# Reworking an antibody Fv against an FeS cluster biogenesis domain-containing protein

The target is the FeS cluster biogenesis domain-containing protein from Peptoniphilus.

Target sequence: MRIDSLALKYLHENSIDYIVIKSTMDIQFLGCACGGGTEAKIVPVVEEGRGEFKDSSKFILEVIDNINVYIGKSILNNLDDNSEVSVESKFFKKKLVVKNFKSEVLNKI

Starting antibody, heavy-chain then light-chain, each numbered straight along its own chain: VH: EVQLVESGGGLVKPGGSLKLSCAASGFIFSNRRMSWVRQTPEKRLEWVAMIRSDGSEKYYPDSVKGRFTISRDNAKNTLYLQMSSLRSEDTAMYYCARGYFGLPNDYWGQGTLVTVSA VL: DIQMTQSPASQSASLGESVTITCLASQTVRLKLAWYQQKPGKSPQLLIYAAKALQDGVPSRFSGSGSGTKFSFKISSLQAEDFVSYYCQQTSGSSYTFGGGTKLEIK

Folding the sequences together gives this model.
């Protein structure tokens, strides 16, 4: 995993000491009368913080470009060397995102 | 359960070549950086090669650069070390080791012995 | 390359005592410092990464501290199985160098 230059600039300019990469569920309903199945997919969420991250027991720590990157133990298989933290600008706001996240279908309901 | 099984060690004369293999199981091999680390008869640990999870980049210390080549076959879950121009100082136990990005190796195989002697 | 100076090379101690092992880096490695245990005839096992993060399954009597160039590894309340060898490793530079090792012996 790497941090792109724009994300690194963003983190530096905002004095961010650490980022947290974890997942949330993205649930999509199949739009057909074929049995009413649902498709569940994990997607990355990036949070940022200053100081010390207190709830680190469910995370591993990787130090990338002087940024403490806490990665959720449950998503270790969803990331590889080509995964990248980048910044996305929308409506004059910037947020951190993860590119090349290996999504898995977790559930069919 | 995670397993790393090295093979291909043996006795070789100086200037010779040898190819080591490491069979991996019990984890997603294609997501992990892999390394070769050797332990000398004096019990010193030396990192000798690392390869990115997709094989795109390979890293070596100056002591082996140009003589050793790390490679991987993700379809066969196998790591390789091609050694050439072997010297007596290359005598060591060679370990296959599993990584994750720039983190240290969290699992090591049992090793395969390479002896370089006239 | 970043040189790692590990001390002491050997240390004697009694059961139940505490010991501290030190690694010095020739230049900053930030937090990219690991500690390994190696039992005779076995491969190394990771105990501590990121200077102070405990690997899963490692007893709490093991701890690490430090940042930058000076790092310490401590074993509290020594058990019989702890009298083996220990190594530090840095992963900050273009090479991943190990310390020279410490053999811990029972008095």

Nothing here was tested at the bench: the structures and the effects on binding are all computed.

## Heavy-chain N31K

Heavy-chain Asn31 sits in CDR-H1. In the starting design its side chain hydrogen-bonds to the backbone of the target's Asn77 and to the target's Lys102. This replacement brings in a longer, positively charged side chain.

In this computational screen, N31K is predicted to weaken binding severely, so the starting design remains the incumbent. The model finds no arrangement it trusts, so no new contacts can be read. A likely reason is charge: the new lysine would face the target's Lys102, and like charges repel.

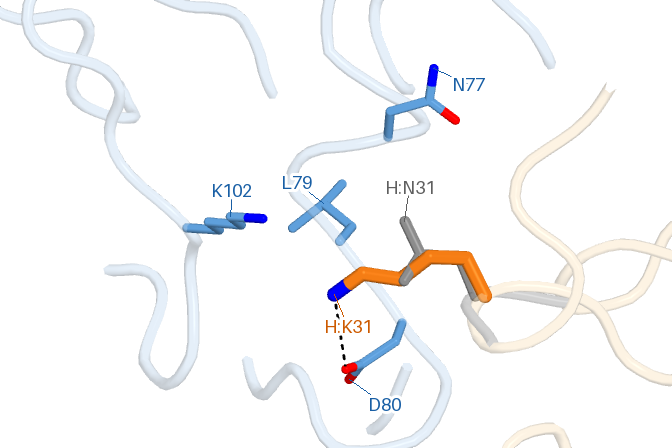
Close-up of heavy-chain N31K, with the old side chain in gray, the new one in orange and the target's Asn77, Leu79, Asp80 and Lys102 in blue. In every panel, a dashed line is a polar contact in that particular model; only those that persist from model to model count as bonds in the text.

## Heavy-chain D54G + heavy-chain G102R + light-chain K32S

Three replacements arrive together. Heavy-chain Asp54, in CDR-H2, hydrogen-bonds to the target's Asn82. Heavy-chain Gly102, in CDR-H3, uses its backbone to hydrogen-bond to the target's Glu62. Light-chain Lys32, in CDR-L1, forms a salt bridge with that same Glu62, hydrogen-bonds to the backbone of Val63 and packs against Val63.

With the trio in place, predicted binding comes out far weaker than for the incumbent, which stays. The complex is no longer modelled with any certainty. Serine is too short and has no charge to replace lysine opposite Glu62, which may contribute, but the three effects can't be separated.

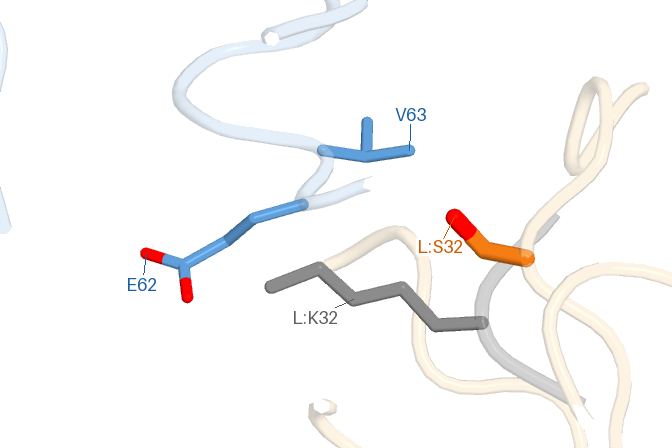
Close-up of light-chain K32S beside the target's Glu62 and Val63.

## Heavy-chain L103Y + light-chain K32V

Heavy-chain Leu103, in CDR-H3, packs against the target's Ile60 and Glu62. Light-chain Lys32 is as before: salt bridge to Glu62, hydrogen bond to the backbone of Val63, packing on Val63. One replacement adds an aromatic ring; the other keeps some grease but drops the charge.

Swapped into the incumbent, the pair badly impairs predicted binding to the target, and the incumbent is unchanged. Again the model can't place the partners reliably. Valine can't make the salt bridge that lysine makes, a plausible part of the loss, though the bulkier Tyr103 could be just as responsible.

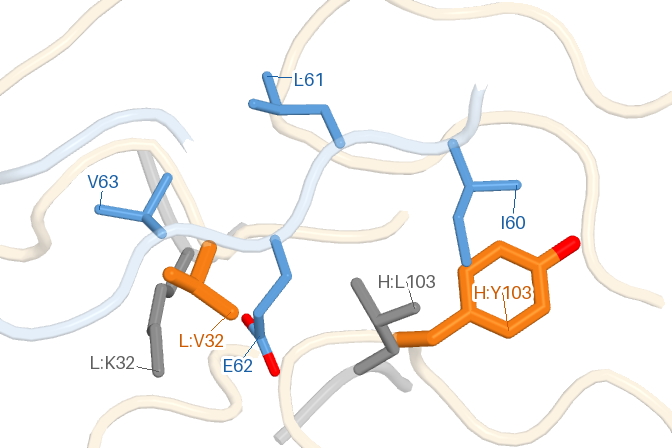
Close-up of heavy-chain L103Y and light-chain K32V, laid onto the earlier design's pose, with the target's Ile60, Leu61, Glu62 and Val63.

## Heavy-chain R33K + heavy-chain R52S + light-chain K32R

Two heavy-chain arginines meet the target's Asp81. Arg33, in CDR-H1, packs on it and forms a salt bridge; Arg52, in CDR-H2, packs on it and hydrogen-bonds to its backbone. Light-chain Lys32 keeps the Glu62 and Val63 contacts already described. Two of these replacements preserve positive charge, while R52S removes it.

Regarding the target, this triple variant is, by prediction, a much worse binder than the incumbent, which carries on. No dependable interface emerges. Serine is much smaller than arginine and can't cover the same surface, so R52S is a reasonable suspect, but the round doesn't isolate it.

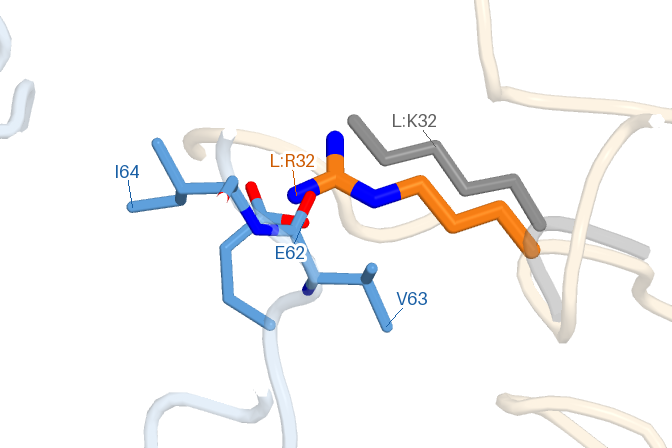
Close-up of light-chain K32R, laid onto the earlier design's pose, near the target's Glu62, Val63 and Ile64.

## Heavy-chain F101G + light-chain Y49S + light-chain D56M

Heavy-chain Phe101, in CDR-H3, spreads over the target's Met1, Ile71, Leu79, Asp80 and Asp81. Light-chain Tyr49, a framework residue, makes only glancing contact with Phe59, Ile60 and Leu61. Light-chain Asp56, in CDR-L2, forms a salt bridge with the target's Lys73.

It is the triple variant whose binding is assessed here, and it is predicted to be far weaker than that of the incumbent, which is kept. The modelled complex loses its definition. Methionine has no charge to offer Lys73, one likely cost, but a large aromatic contact goes at the same time and the blame can't be divided.

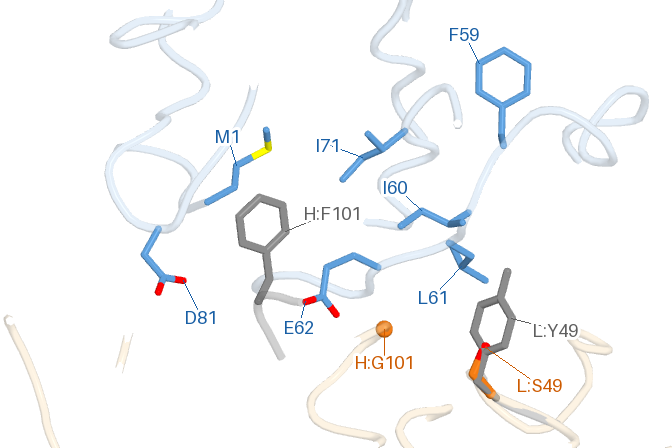
Close-up of heavy-chain F101G and light-chain Y49S, laid onto the earlier design's pose, with the target's Met1, Phe59, Ile60, Leu61, Glu62, Ile71 and Asp81.

## Heavy-chain R33Y + heavy-chain Y100N

Heavy-chain Arg33 again provides packing and a salt bridge at the target's Asp81. Heavy-chain Tyr100, in CDR-H3, packs on the target's Ile60 and Leu76 and hydrogen-bonds to the backbone of Leu76.

In this computational screen, R33Y + Y100N is predicted to weaken binding severely, and the incumbent holds. The new side chains have no clear resting place. Tyrosine lacks the charge to pair with Asp81, and asparagine is a small, polar stand-in for a ring that sits on greasy residues; either change, or both, could account for the drop.

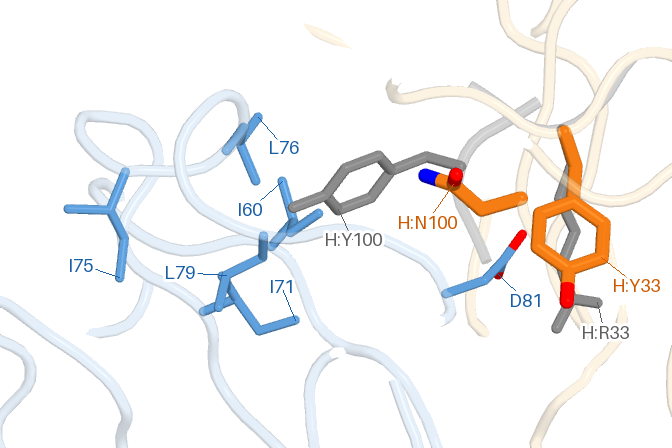
Close-up of heavy-chain Y100N and R33Y, laid onto the earlier design's pose, with the target's Ile60, Ile71, Ile75, Leu76, Leu79 and Asp81.

## Heavy-chain S30D + heavy-chain R52L + heavy-chain S53A

Heavy-chain Ser30, in CDR-H1, just grazes the target's Lys102. Arg52 packs on Asp81 and hydrogen-bonds to its backbone. Ser53, its neighbor in CDR-H2, hydrogen-bonds to Asp81 through both its backbone and its side chain.

With these three replacements, predicted binding comes out far weaker than for the incumbent, which remains in place. The model offers no firm picture of the contacts. Leucine and alanine both lack the polar groups used at Asp81, which probably hurts, but the share belonging to each replacement is unknown.

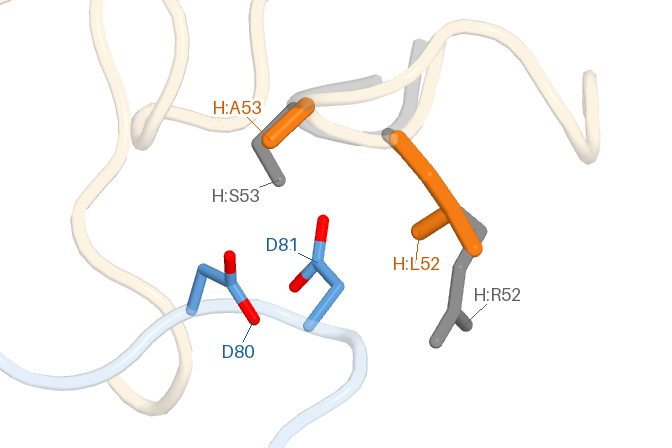
Close-up of heavy-chain R52L and S53A at the target's Asp80 and Asp81.

## Heavy-chain N31R

This round returns to heavy-chain Asn31, still hydrogen-bonded to the backbone of the target's Asn77 and to Lys102. Arginine is long and positively charged, as lysine was.

Swapped into the incumbent, N31R improves predicted binding to the target and becomes the new incumbent. Arg31 keeps the hydrogen bond to the backbone of Asn77 and now packs on Asn77 as well, while the bond to Lys102 goes. Light-chain Lys32 loses its packing on Val63. Since lysine fails here, charge can't be the explanation; arginine's larger, flatter end group, with more hydrogen-bonding capacity, may be what helps.

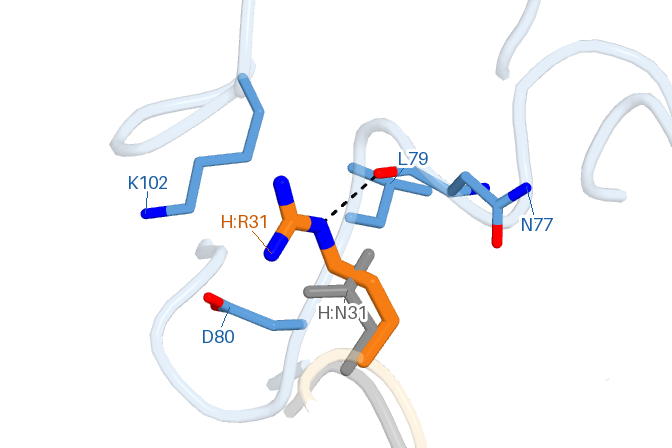
Close-up of heavy-chain N31R with the target's Asn77, Leu79, Asp80 and Lys102.

## Heavy-chain S53T + heavy-chain G102N

Heavy-chain Ser53 contributes its two hydrogen bonds to the target's Asp81, one from the backbone and one from the side chain. Heavy-chain Gly102 contributes a backbone hydrogen bond to Glu62.

Regarding the target, the double variant is, by prediction, a worse binder than the incumbent, though not a collapse; the incumbent stays. Thr53 keeps both bonds to Asp81, but Asn102 only brushes Glu62. Nearby, Tyr100 gains a hydrogen bond to Asn77 and loses its packing on Ile60, Phe101 trades packing on Asp81 for packing on Glu62, and light-chain Lys32 loses its salt bridge with Glu62. The likely cost is around Glu62, where a charge pair disappears.

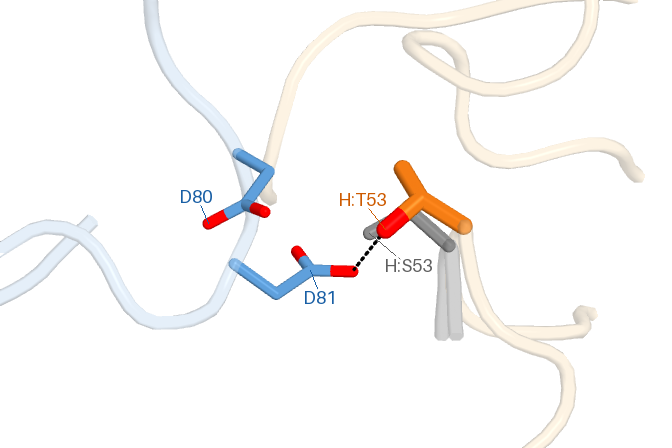
Close-up of heavy-chain S53T beside the target's Asp80 and Asp81.

## Heavy-chain S53T + heavy-chain F101G + heavy-chain G102N

The same pair is tried again on the same incumbent, with F101G added. Ser53 and Gly102 start from the contacts just described, and Phe101 from its broad packing on the target's Met1, Ile71, Leu79, Asp80 and Asp81.

It is the triple variant whose binding is assessed here, and it is predicted to be stronger than that of the incumbent, so all three replacements are carried forward. Thr53 now packs on Asp80 and Asp81, keeps its bonds to Asp81 and adds one to that residue's backbone. Asn102 makes the backbone bond to Glu62, packs on it, and reaches the backbone of Val63 with its side chain. Gly101 hardly touches the target. Light-chain Lys32 packs on Val63 again, still without its salt bridge. Because F101G is the only difference from the previous round, it tips the balance in this setting, perhaps by removing bulk beside Asn102.

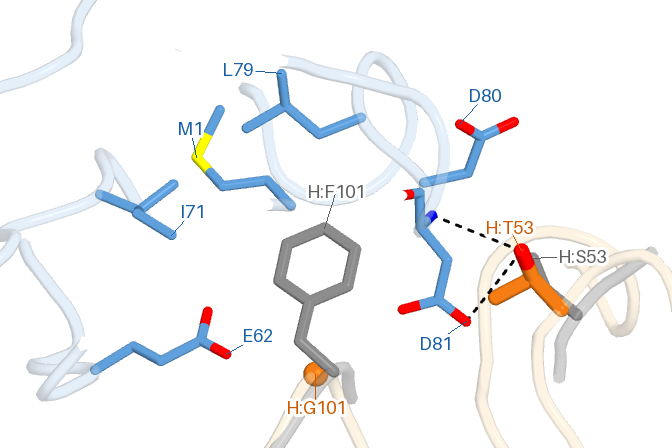
Close-up of heavy-chain F101G and S53T with the target's Met1, Glu62, Ile71, Leu79, Asp80 and Asp81.

## Light-chain Y49K

Light-chain Tyr49, the framework residue, packs on the target's Leu61 in the current incumbent. The replacement exchanges an aromatic ring for a flexible, charged chain, and it is tested alone.

In this computational screen, Y49K is predicted to weaken binding severely, and the incumbent is retained. No reliable interface is modelled. Placing a charge against greasy Leu61 is a probable reason.

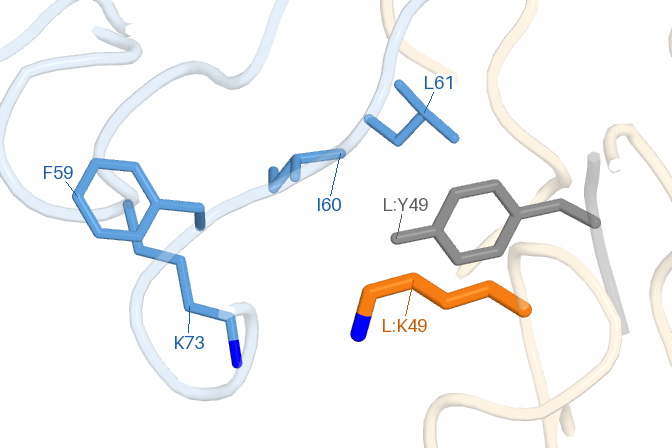
Close-up of light-chain Y49K near the target's Phe59, Ile60, Leu61 and Lys73.

## Heavy-chain S30L + heavy-chain L103I

Heavy-chain Ser30 has no lasting contact with the target at this stage. Heavy-chain Leu103 packs on the target's Glu62. Both replacements are greasy, and L103I is a very modest change in size.

With this pair, predicted binding comes out far weaker than for the incumbent, which stands. The model gives no settled contacts, and the old ones don't explain so large a loss from such mild chemistry. Which replacement matters more is open.

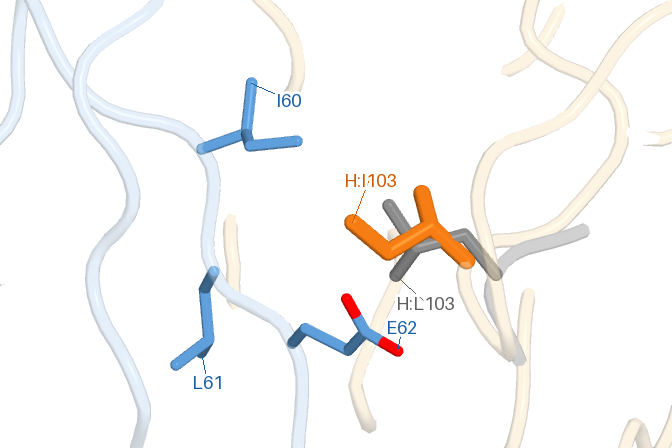
Close-up of heavy-chain L103I with the target's Ile60, Leu61 and Glu62.

## Heavy-chain R33Q + light-chain L31A

Heavy-chain Arg33 still packs on the target's Asp81 and forms its salt bridge. Light-chain Leu31, in CDR-L1, merely skims Asn68.

Swapped into the incumbent, the pair badly impairs predicted binding to the target, and neither replacement is kept. The partners can't be positioned dependably. Glutamine is polar but uncharged, so it can't restore the salt bridge to Asp81; that is the likelier source of trouble, given how little Leu31 touches.

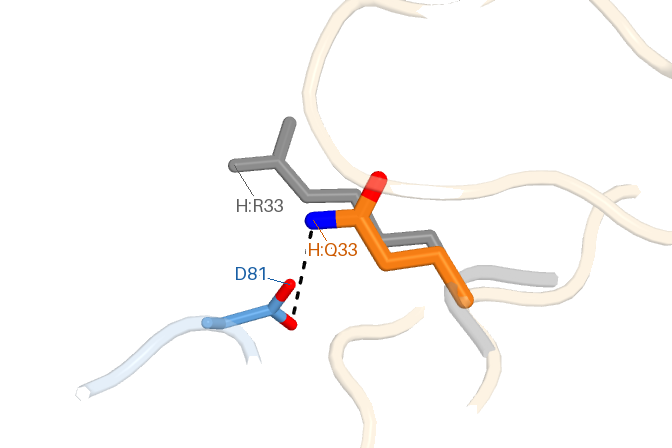
Close-up of heavy-chain R33Q at the target's Asp81.

## Heavy-chain S30T + light-chain A53P

Neither starting residue has a steady contact with the target: heavy-chain Ser30 lies in CDR-H1 and light-chain Ala53 in CDR-L2. Both replacements are small.

Regarding the target, the double variant is, by prediction, a better binder than the incumbent, and it takes over. The new contacts are faint: Thr30 comes near Asp80 and Pro53 near Leu61, while heavy-chain Arg31 adds packing on Lys102. These don't really explain the gain, and the two replacements can't be credited separately.

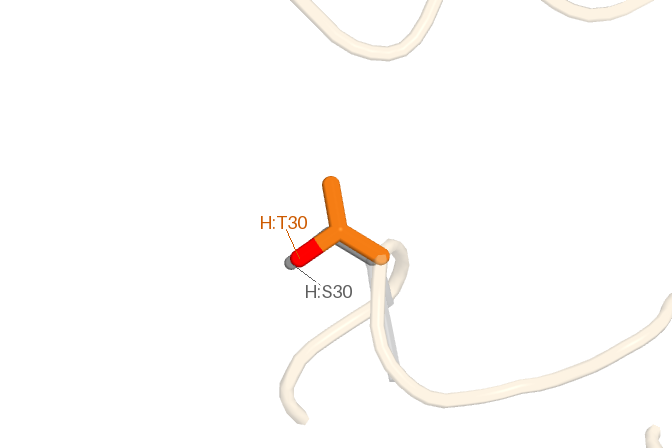
Close-up of heavy-chain S30T, where no target residue is close enough to be drawn.

## Heavy-chain T53Q + heavy-chain Y100T + heavy-chain G101D

Heavy-chain Thr53 packs on the target's Asp80 and Asp81 and holds its set of hydrogen bonds to Asp81. Tyr100 packs on Ile60 and Leu76 and bonds to the backbone of Leu76. Gly101 has only slight contact with Glu62 and Asp81.

It is the triple variant whose binding is assessed here, and it is predicted to be far weaker than that of the incumbent, which remains. The modelled interface dissolves into uncertainty. Asp101 would put a negative charge near two acidic target residues, a likely penalty, but losing the Tyr100 ring may matter as much.

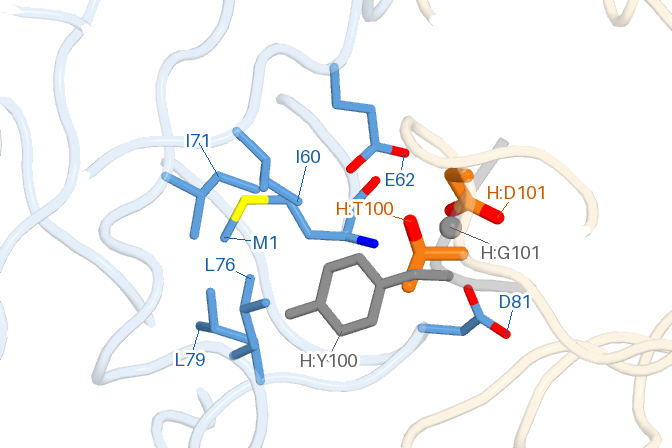
Close-up of heavy-chain G101D and Y100T, laid onto the earlier design's pose, with the target's Met1, Ile60, Glu62, Ile71, Leu76, Leu79 and Asp81.

## Light-chain D56W

Light-chain Asp56 still forms its salt bridge with the target's Lys73. Here it is replaced on its own, by a large aromatic residue.

In this computational screen, D56W is predicted to weaken binding severely, leaving the incumbent as it is. No trustworthy contacts replace the old one. Tryptophan has no negative charge for Lys73, which is the simplest explanation.

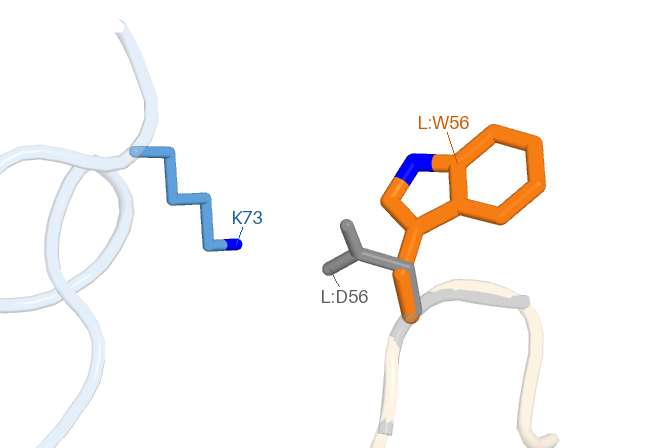
Close-up of light-chain D56W, laid onto the earlier design's pose, near the target's Lys73.

## Light-chain R30I + light-chain D56S

Light-chain Arg30, in CDR-L1, packs on the target's Asn66, and Asp56 keeps its salt bridge with Lys73. The replacements are one greasy residue and one small polar one.

With the pair, predicted binding comes out far weaker than for the incumbent, which is left untouched. The model can't fix a pose. Serine is polar but uncharged, so the loss of the Lys73 pairing probably contributes; R30I may add to it.

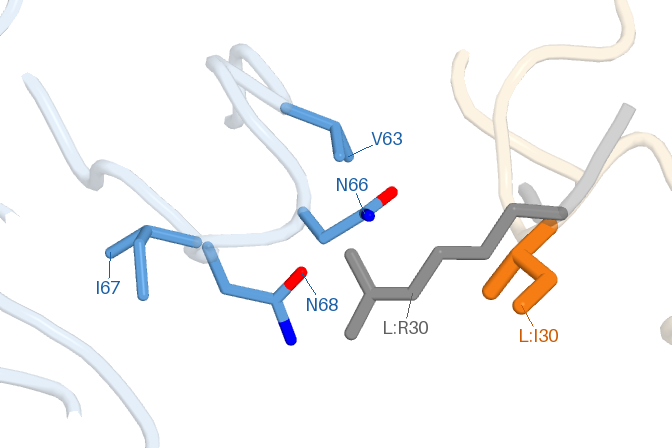
Close-up of light-chain R30I, laid onto the earlier design's pose, with the target's Val63, Asn66, Ile67 and Asn68.

## The best design

The overall best is the S30T + A53P variant, which also carries N31R, S53T, F101G and G102N. It is predicted to bind far better than the starting design.

Best design, heavy-chain then light-chain: VH: EVQLVESGGGLVKPGGSLKLSCAASGFIFTRRRMSWVRQTPEKRLEWVAMIRTDGSEKYYPDSVKGRFTISRDNAKNTLYLQMSSLRSEDTAMYYCARGYGNLPNDYWGQGTLVTVSA VL: DIQMTQSPASQSASLGESVTITCLASQTVRLKLAWYQQKPGKSPQLLIYAAKPLQDGVPSRFSGSGSGTKFSFKISSLQAEDFVSYYCQQTSGSSYTFGGGTKLEIK

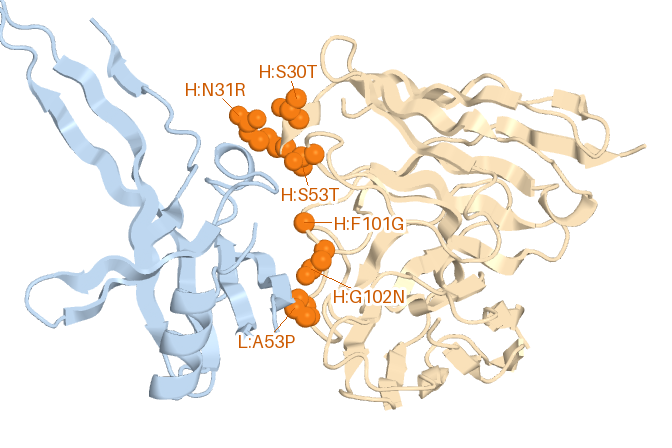
The whole final complex, with the target in pale blue, the binder in pale orange and the side chains that differ from the start as orange spheres.

## What this target wants from a binder

The predictions favor positive charge facing the target's Asp81. Heavy-chain Arg33 forms the salt bridge there, and lysine, tyrosine and glutamine all accompany large losses, though never alone. Arg52 supports it; serine and leucine fare badly, also in company. At heavy-chain 53, a small hydroxyl residue suits the same spot, with threonine present in the best design.

On the light-chain side, keep a negative charge at 56 for Lys73: tryptophan fails alone, and methionine and serine fail in combinations. Keep the aromatic Tyr49 against Leu61, since lysine alone is predicted to be ruinous. Lys32 is best left alone too, although its three failed replacements all had company and its salt bridge with Glu62 proves dispensable.

In CDR-H1, position 31 wants arginine specifically, not just any positive charge. In CDR-H3, Tyr100 offers a ring for Ile60 and Leu76, and both smaller polar substitutes appear in failed combinations. Asn102 works beside Gly101 but not beside Phe101, so those two positions should be chosen together. Leu103 has no successful substitute so far, but neither attempt isolates it.

What to avoid, then, is uncharged residues where Asp81 or Lys73 needs a partner, and charge against Leu61. Be wary, too, of adding acid near Glu62 and Asp81. One blemish remains: heavy-chain Arg52 lies close to the target's Arg2, a like-charge contact that no round addresses.